A lone tyrosine, set in a strand among leucines and polar side chains, was the only aromatic residue at the binding site of the target, a YgiT-type zinc finger domain-containing protein from Bacteroidota. The site also took in a strand bearing a lysine and a glutamate, a partly hydrophobic loop near the N-terminus, and one face of a helix. The binder was a nanobody. All structures and effects on binding described here were computed, and none was measured in a laboratory.

Target sequence: MTCLICKSGTYKAGKVTVKLERGSSIVLIKETPAEVCDTCGNYLLDQKTTRAVLKHAKNSFKSGAELEVSKMILA

Starting nanobody: QLQLVESGGGLVQAGGSLRLSCTASGSIPLLGWFRQGPGKEREFVAYIRLLDGSTYYADSVKGRFTISRDNAKNTLYLQMNSLKSEDTAVYYCAASPNSNSPNFIVWGKGTRVTVSS

In silico complex, binder last:
Amino acid sequence: MTCLICKSGTYKAGKVTVKLERGSSIVLIKETPAEVCDTCGNYLLDQKTTRAVLKHAKNSFKSGAELEVSKMILA
Amino acid sequence: QLQLVESGGGLVQAGGSLRLSCTASGSIPLLGWFRQGPGKEREFVAYIRLLDGSTYYADSVKGRFTISRDNAKNTLYLQMNSLKSEDTAVYYCAASPNSNSPNFIVWGKGTRVTVSS
């Protein structure tokens, strides 16, 4: 599939670090499965992975961490 | 949890105008619009950054479409003017969780826009 942003690259299966921001808090989730543009690095997540990312970040923000770094774990 | 709900789609004649709305929960660093025409791949339309209000447009819509947001209402808008038949598509609202990277991971269900000649 042609990249939605740069329109030049093609999405390939890969892994990314997803950064989520809420106020001054930052959550980084490493090794998240994604489709990654081979030219500009833009990525897309499927619905299951998106839910996992958002749930993890919400829990981290609730615990009050200013910065959390973790690896993605999908069941 | 995070939901994006589009509205404002419909049937409009070429040369006409239409405004799309998208409601979102919370403060979201980037909000944007994408579209998918019949038999085509989904393509970028525009996005707007929460931090400074800066906007970015696809070349095909520059000068005709305006993206904006009302931060108090957490509502994203797309004003579409001078509509052409090639603007016929399902329009999707999308959200990115970081302000410097247009990696849109949350998507609405879409609103259909049909431009007739």
């Amino acid at each position: 599939m042609t990249c939605l942003i740069c329109k030049s690259g093609t999405y390939k299966a890969g892994k990314v670090t997803v950064k989520l921001e809420r106020g001054s808090s930052i959550v980084l989730i490493k090794e998240t499965p994604a489709e990654v543009c081979d030219t500009c690095g833009n990525y897309l997540l499927d619905q299951k992975t998106t839910r996992a990312v958002l749930k993890h970040a919400k829990n981290s923000f609730k615990s009050g961490a200013e910065l959390e770094v973790s690896k993605m774990i999908l069941a | 949890q995070l939901q994006l709900v589009e509205s404002g789609g419909g049937l409009v004649q070429a040369g006409g105008s239409l405004r799309l709305s998208c409601t979102a929960s919370g403060s979201i660093p980037l909000l944007g619009w994408f579209r998918q025409g019949p038999g085509k791949e989904r393509e970028f339309v525009a996005y707007i950054r929460l931090l400074d209000g800066s906007t970015y447009y696809a070349d095909s819509v520059k000068g005709r479409f305006t993206i904006s947001r009302d931060n108090a209402k957490n509502t994203l808008y797309l004003q579409m003017n001078s509509l052409k038949s090639e603007d016929t598509a399902v329009y999707y609202c999308a959200a990115s969780p970081n302000s410097n990277s247009p990696n849109f991971i949350v998507w609405g269900k879409g609103t259909r826009v049909t431009v007739s000649s």

Residues are numbered sequentially along each chain, without an antibody numbering scheme. In the starting design, the nanobody's third hypervariable loop (CDR3) met the target's strands and helix through P97, N98, S99, P102, N103 and I105. Framework residues F34, F44 and W107 covered target L4 and I5, while binder E41 hydrogen-bonded to the backbone of target T2. Each design was made from, and compared with, the current lead, initially this starting sequence.

## Design 1: P102Q, I105S and V106N

Three nonpolar CDR3 residues became polar. P102 had rested on target I5 and made a backbone hydrogen bond to target N42; I105 had done likewise with target L45 and T50; and V106 had grazed target T50 and L54. The design ranked far worse, with no reliable placement on the target. Loss of hydrophobic contact was a plausible cause, although no single substitution could be blamed.

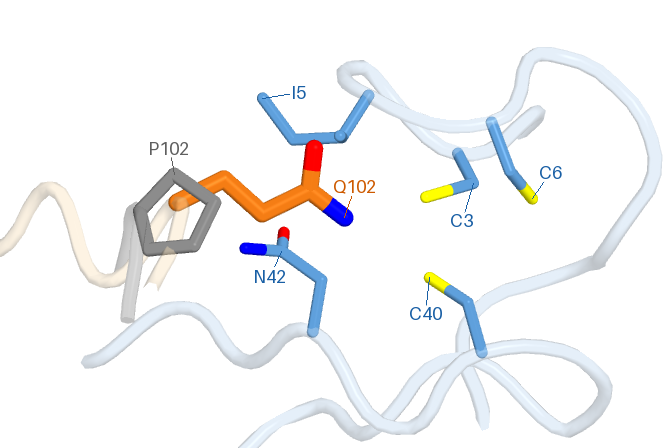
P102Q, laid onto the earlier design's pose near target I5 and N42, with the old side chain gray, the new one orange and target residues blue. Only one of the repeated predictions is pictured each time, with dashes for its possible hydrogen bonds; a bond that most other predictions lack is treated as absent in the text.

## Design 2: P97A, N98D and I105R

P97A replaced a proline that lay against target L20 and paired with the backbone of target E21. N98D altered a contact with target K19 and E21, and I105R changed the residue on target L45. Predicted binding was greatly reduced, and the complex was poorly defined. A charged arginine beside a leucine may have been costly, but its effect was not isolated.

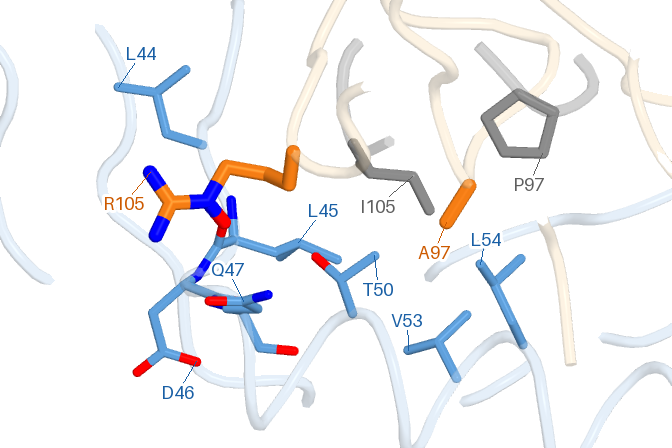
I105R and P97A, with target residues including L45, T50 and L54.

## Design 3: N98D

N98D was next made alone. The asparagine had touched target K19 and E21 and hydrogen-bonded to the K19 backbone. The modelled interface improved, and this design became the current lead. Aspartate lost the hydrogen bond but stayed against K19 and formed a salt bridge with it. That attraction apparently outweighed repulsion from the nearby negative charge of E21.

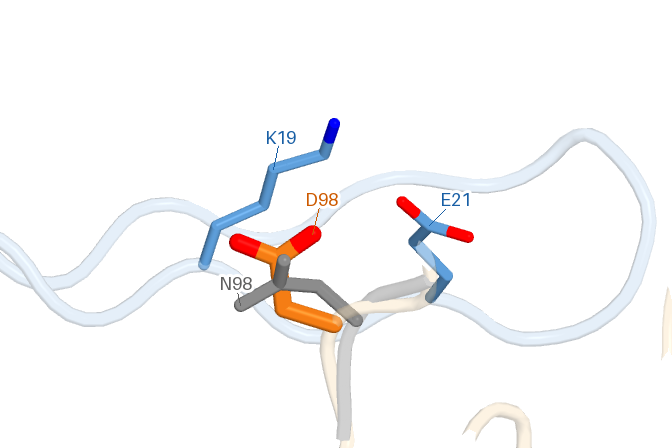
N98D beside target K19 and E21.

## Design 4: P102I

Isoleucine replaced the proline that contacted target I5 and N42. The substitution was predicted to be very harmful, leaving no dependable binding geometry. Hydrophobicity alone thus seemed insufficient here. Isoleucine branches at its β-carbon, next to the backbone, and may have suited the loop's shape poorly.

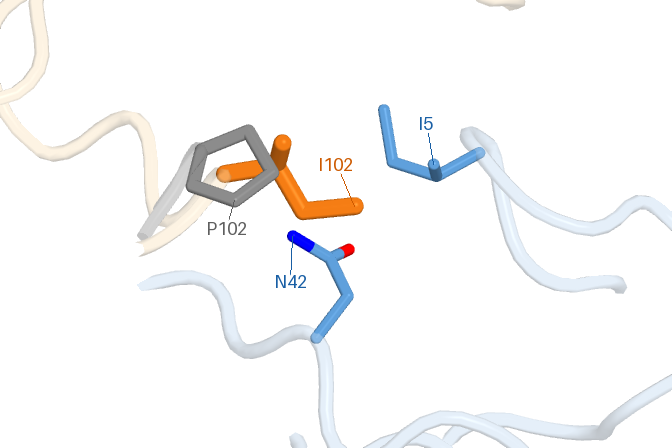
P102I near target I5 and N42.

## Design 5: I105V

I105V shortened the side chain lying on target L45 by one carbon, at a position whose backbone bonded to target T50. It ranked far below the current lead, and the nanobody's position became uncertain. Since valine keeps both branching and hydrophobicity, the full reach of isoleucine probably mattered.

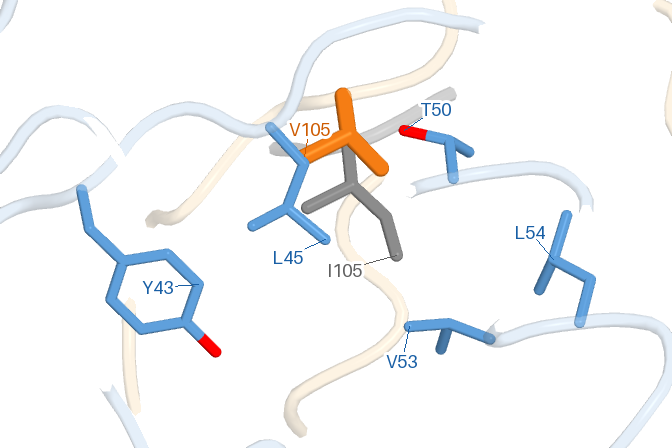
I105V among target Y43, L45, T50, V53 and L54.

## Design 6: P97V

Valine was substituted for the proline next to target L20. This was predicted to destabilize the complex severely, and no new contacts could be assigned. A branched side chain may have hindered the close approach needed for the backbone hydrogen bond to target E21.

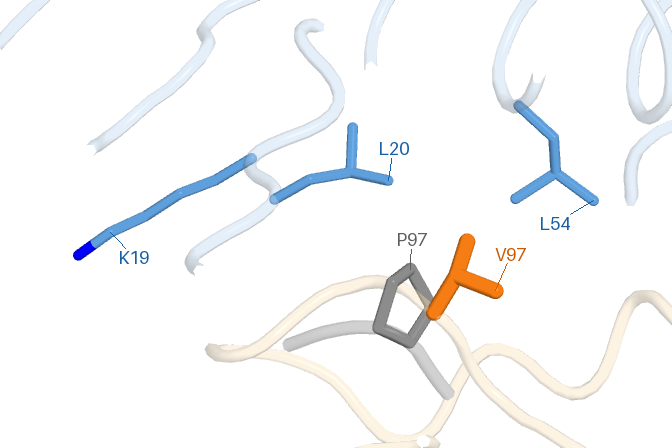
P97V with target K19, L20 and L54.

## Design 7: D98G

D98G removed the side chain that formed the salt bridge with target K19. Predicted binding fell sharply, without a well-defined complex. Glycine offers neither charge nor side-chain packing to the lysine, and its flexibility may also have loosened this part of the loop.

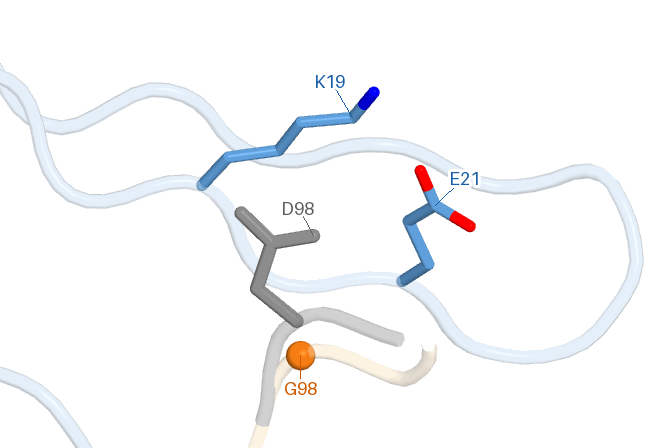
D98G alongside target K19 and E21.

## Design 8: V106Y

V106, which only brushed target T50 and L54, was changed to tyrosine. The design ranked much worse and yielded no trustworthy arrangement of the two chains. A light contact need not imply spare room, and the aromatic ring may have been too large to sit beside the helix.

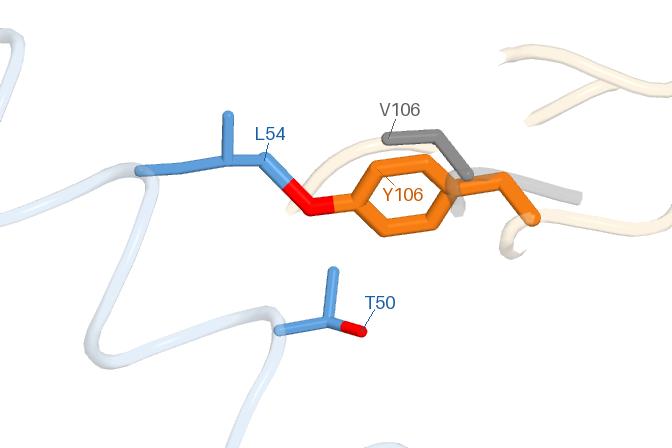
V106Y near target T50 and L54.

## Design 9: N103R

Arginine replaced N103, which had hydrogen-bonded to target N42 and to the backbone of the site's tyrosine, Y43, while also lying against that residue. The modelled interface deteriorated so far that its contacts could not be read. Arginine was probably too long to reproduce the bonds of a short amide.

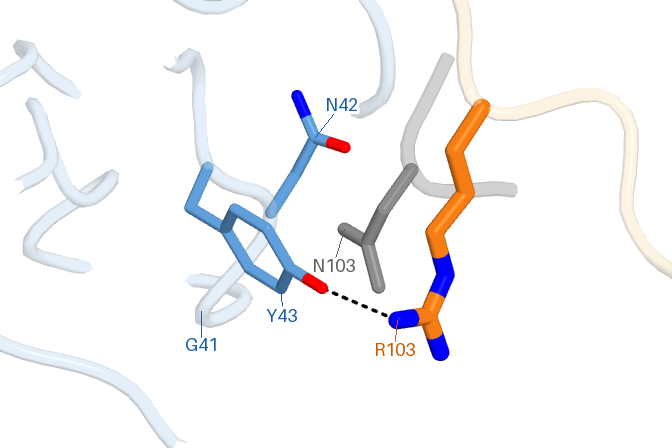
N103R beside target G41, N42 and Y43.

## Design 10: N103F

The same asparagine, partner to target N42 and Y43, became phenylalanine. Predicted binding was again much reduced, with no convincing bound state. A phenyl ring can stack on tyrosine but cannot replace an amide's hydrogen bonds, suggesting that polar recognition mattered more here than added nonpolar surface.

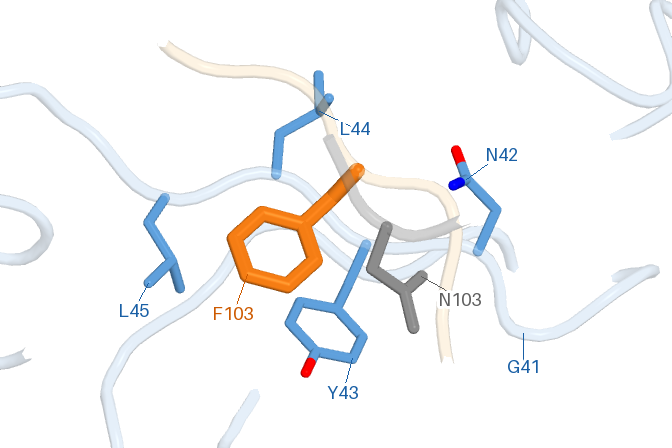
N103F with the target segment from G41 to L45.

## Design 11: D98Y, F104M and I105N

These substitutions replaced the aspartate paired with target K19, a phenylalanine in marginal contact with target L44, and the isoleucine on target L45. Together they were predicted to be highly harmful, and the binding mode was unresolved. Losing the salt bridge or the hydrophobic contact could each have contributed, as designs 7 and 5 suggested.

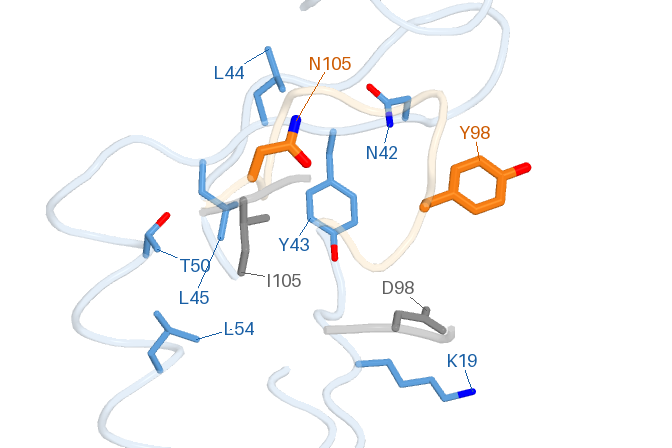
D98Y and I105N, superimposed on the earlier design's pose, with target K19, Y43, L45 and T50.

## Design 12: P97G

P97G removed the ring that rested on target L20, at the residue whose backbone paired with target E21. The design ranked far better and became the current lead, carrying P97G and N98D. Glycine gave up the L20 contact but kept the backbone hydrogen bond, and binder V106 now settled against target L54. Unlike valine, glycine adds no bulk and permits unusual backbone angles, which may have let the loop seat more comfortably.

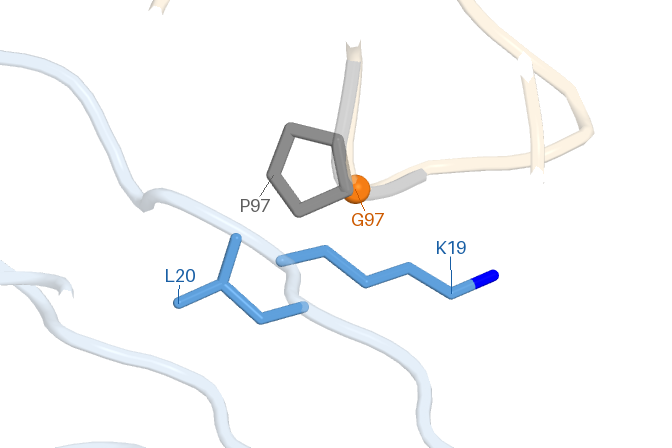
P97G next to target K19 and L20.

## Design 13: S99R, N103D and F104W

In the current lead, S99 bonded to target E21 through both backbone and side chain, N103 bonded to target N42 and Y43, and F104 skimmed target Y43 and L44. Changing them to arginine, aspartate and tryptophan was predicted to destabilize the complex greatly. No reliable contacts emerged. Added bulk or the loss of the amide donor at position 103 might have been responsible.

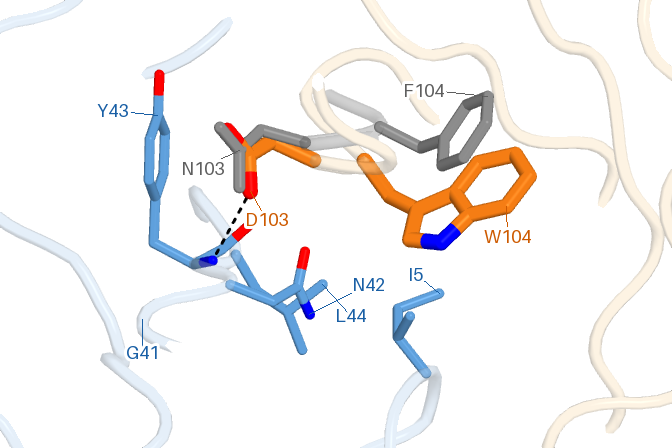
N103D and F104W with target I5, N42, Y43 and L44.

## Design 14: F104Y

F104Y added a hydroxyl to the ring that lightly touched target Y43 and L44. The modelled interface deteriorated markedly. The tyrosine lay against target I5, but binder F34 lost its own contact with I5, and binder R42 lost one it had been making with target L4. The new contact therefore seemed to come at the expense of framework packing.

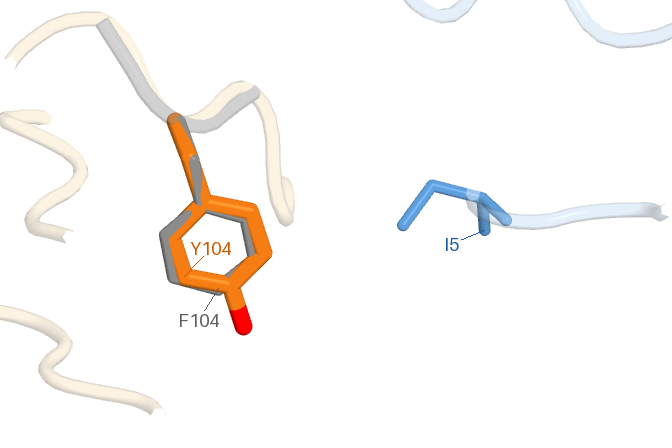
F104Y beside target I5.

## Design 15: S99A, N103P and V106A

S99A removed the hydroxyl bonded to target E21, N103P the amide bonded to target N42 and Y43, and V106A the methyl groups against target L54. The result ranked far worse and could not be placed with confidence. Any of these losses, or proline's restriction of the backbone, could have accounted for it.

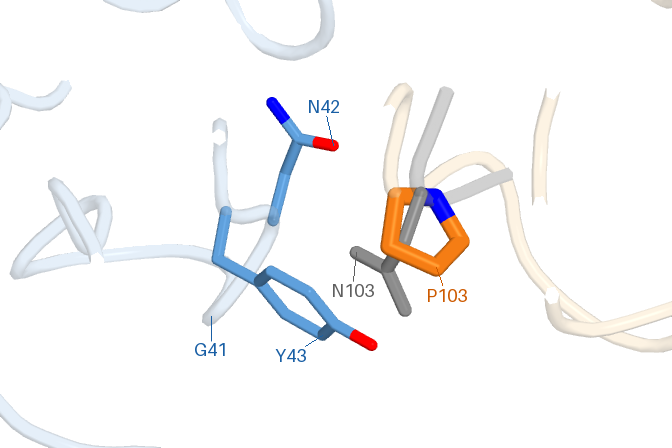
N103P near target G41, N42 and Y43.

## Design 16: I28L, L50W and P102M

I28L in CDR1 and L50W in CDR2 changed residues with no persistent target contact, while P102M changed the residue touching target I5 and N42. Predicted binding was improved, and all three substitutions passed into the current lead. Methionine preserved both the packing and the backbone hydrogen bond, binder L28 and W50 made no consistent contact, and binder V106 lost its packing against target L54. These contacts did not explain the gain. Flexible, unbranched methionine may have fitted where isoleucine had not, but the credit belonged to the set.

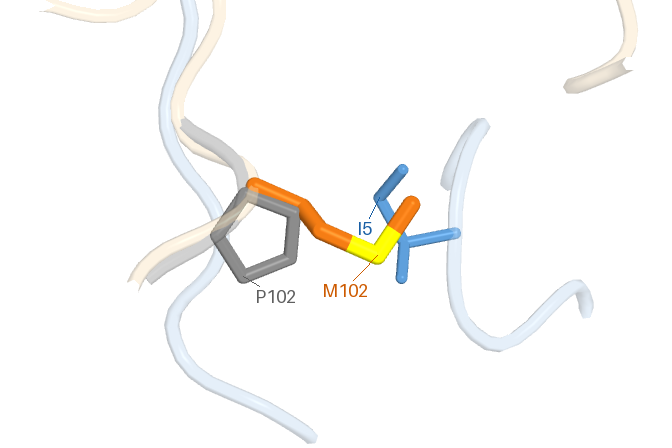
P102M beside target I5.

## Design 17: D98E, S99N and M102S

D98E lengthened the acid paired with target K19, S99N enlarged a partner of target E21, and M102S shortened the residue on target I5. The combination ranked much worse. Glutamate still touched K19 and gained a hydrogen bond to target Y43, but the salt bridge was gone. Binder N99 kept the bonds to E21 and added packing, while S102 retained its position's contacts. The missing salt bridge was a plausible cause, though not separable from the other changes.

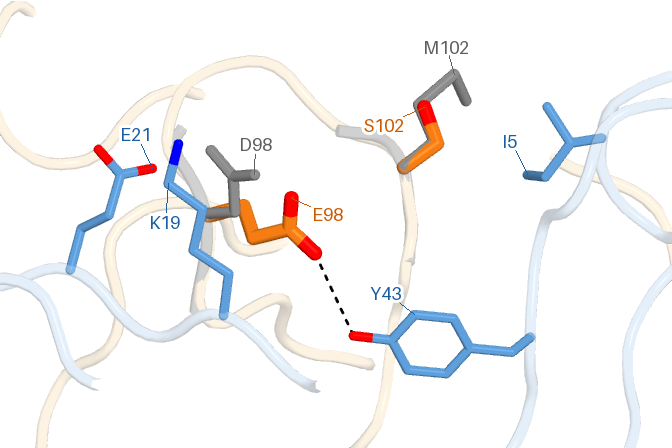
D98E and M102S with target I5, K19, E21 and Y43.

## Design 18: N103Q

N103Q added a methylene to the amide side chain bonded to target N42 and Y43. It was predicted to be harmful and was not retained. Glutamine kept those bonds and the Y43 packing, and also leaned on N42, so the contacts gave no clear explanation. Its extra length may have made the same bonds less favorable to form.

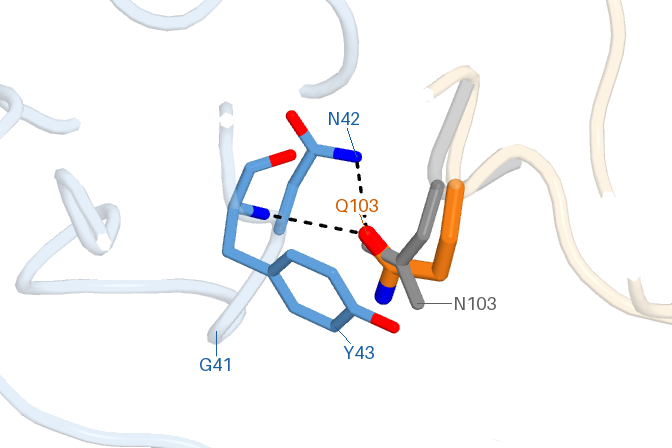
N103Q alongside target G41, N42 and Y43.

## The final design and the site's preferences

Design 16 was the best overall and ranked far better than the start, from which it differed by I28L, L50W, P97G, N98D and P102M. Its interface was predicted with confidence.

Final nanobody: QLQLVESGGGLVQAGGSLRLSCTASGSLPLLGWFRQGPGKEREFVAYIRWLDGSTYYADSVKGRFTISRDNAKNTLYLQMNSLKSEDTAVYYCAASGDSNSMNFIVWGKGTRVTVSS

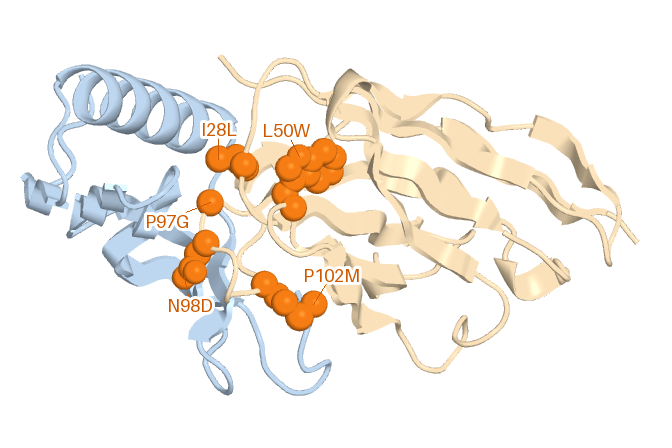
The whole final complex, with the target pale blue, the binder pale orange and side chains that differ from the start as orange spheres.

The predictions favored a CDR3 closely fitted to the target's strands. Glycine was preferred at binder position 97, pairing with the backbone of target E21, and aspartate at 98, forming a salt bridge with target K19; these were the only gains isolated by single substitutions. Binder S99 and P29 also engaged E21. At 103, asparagine was preferred for bonding to target N42 and Y43, even over glutamine.

Hydrophobic contacts carried the rest of the modelled interface: isoleucine at 105 on target L45, methionine or proline at 102 on target I5, and framework F34 and W107, joined by R42, on the target's L4 and I5 patch. The predictions disfavored the β-branched residues tried at 97 and 102, removal of the side chain at 98, larger residues at 103, a shorter one at 105, and tyrosine at 104 or 106. Overall, they favored short polar side chains along the strands and closely sized nonpolar ones on either side.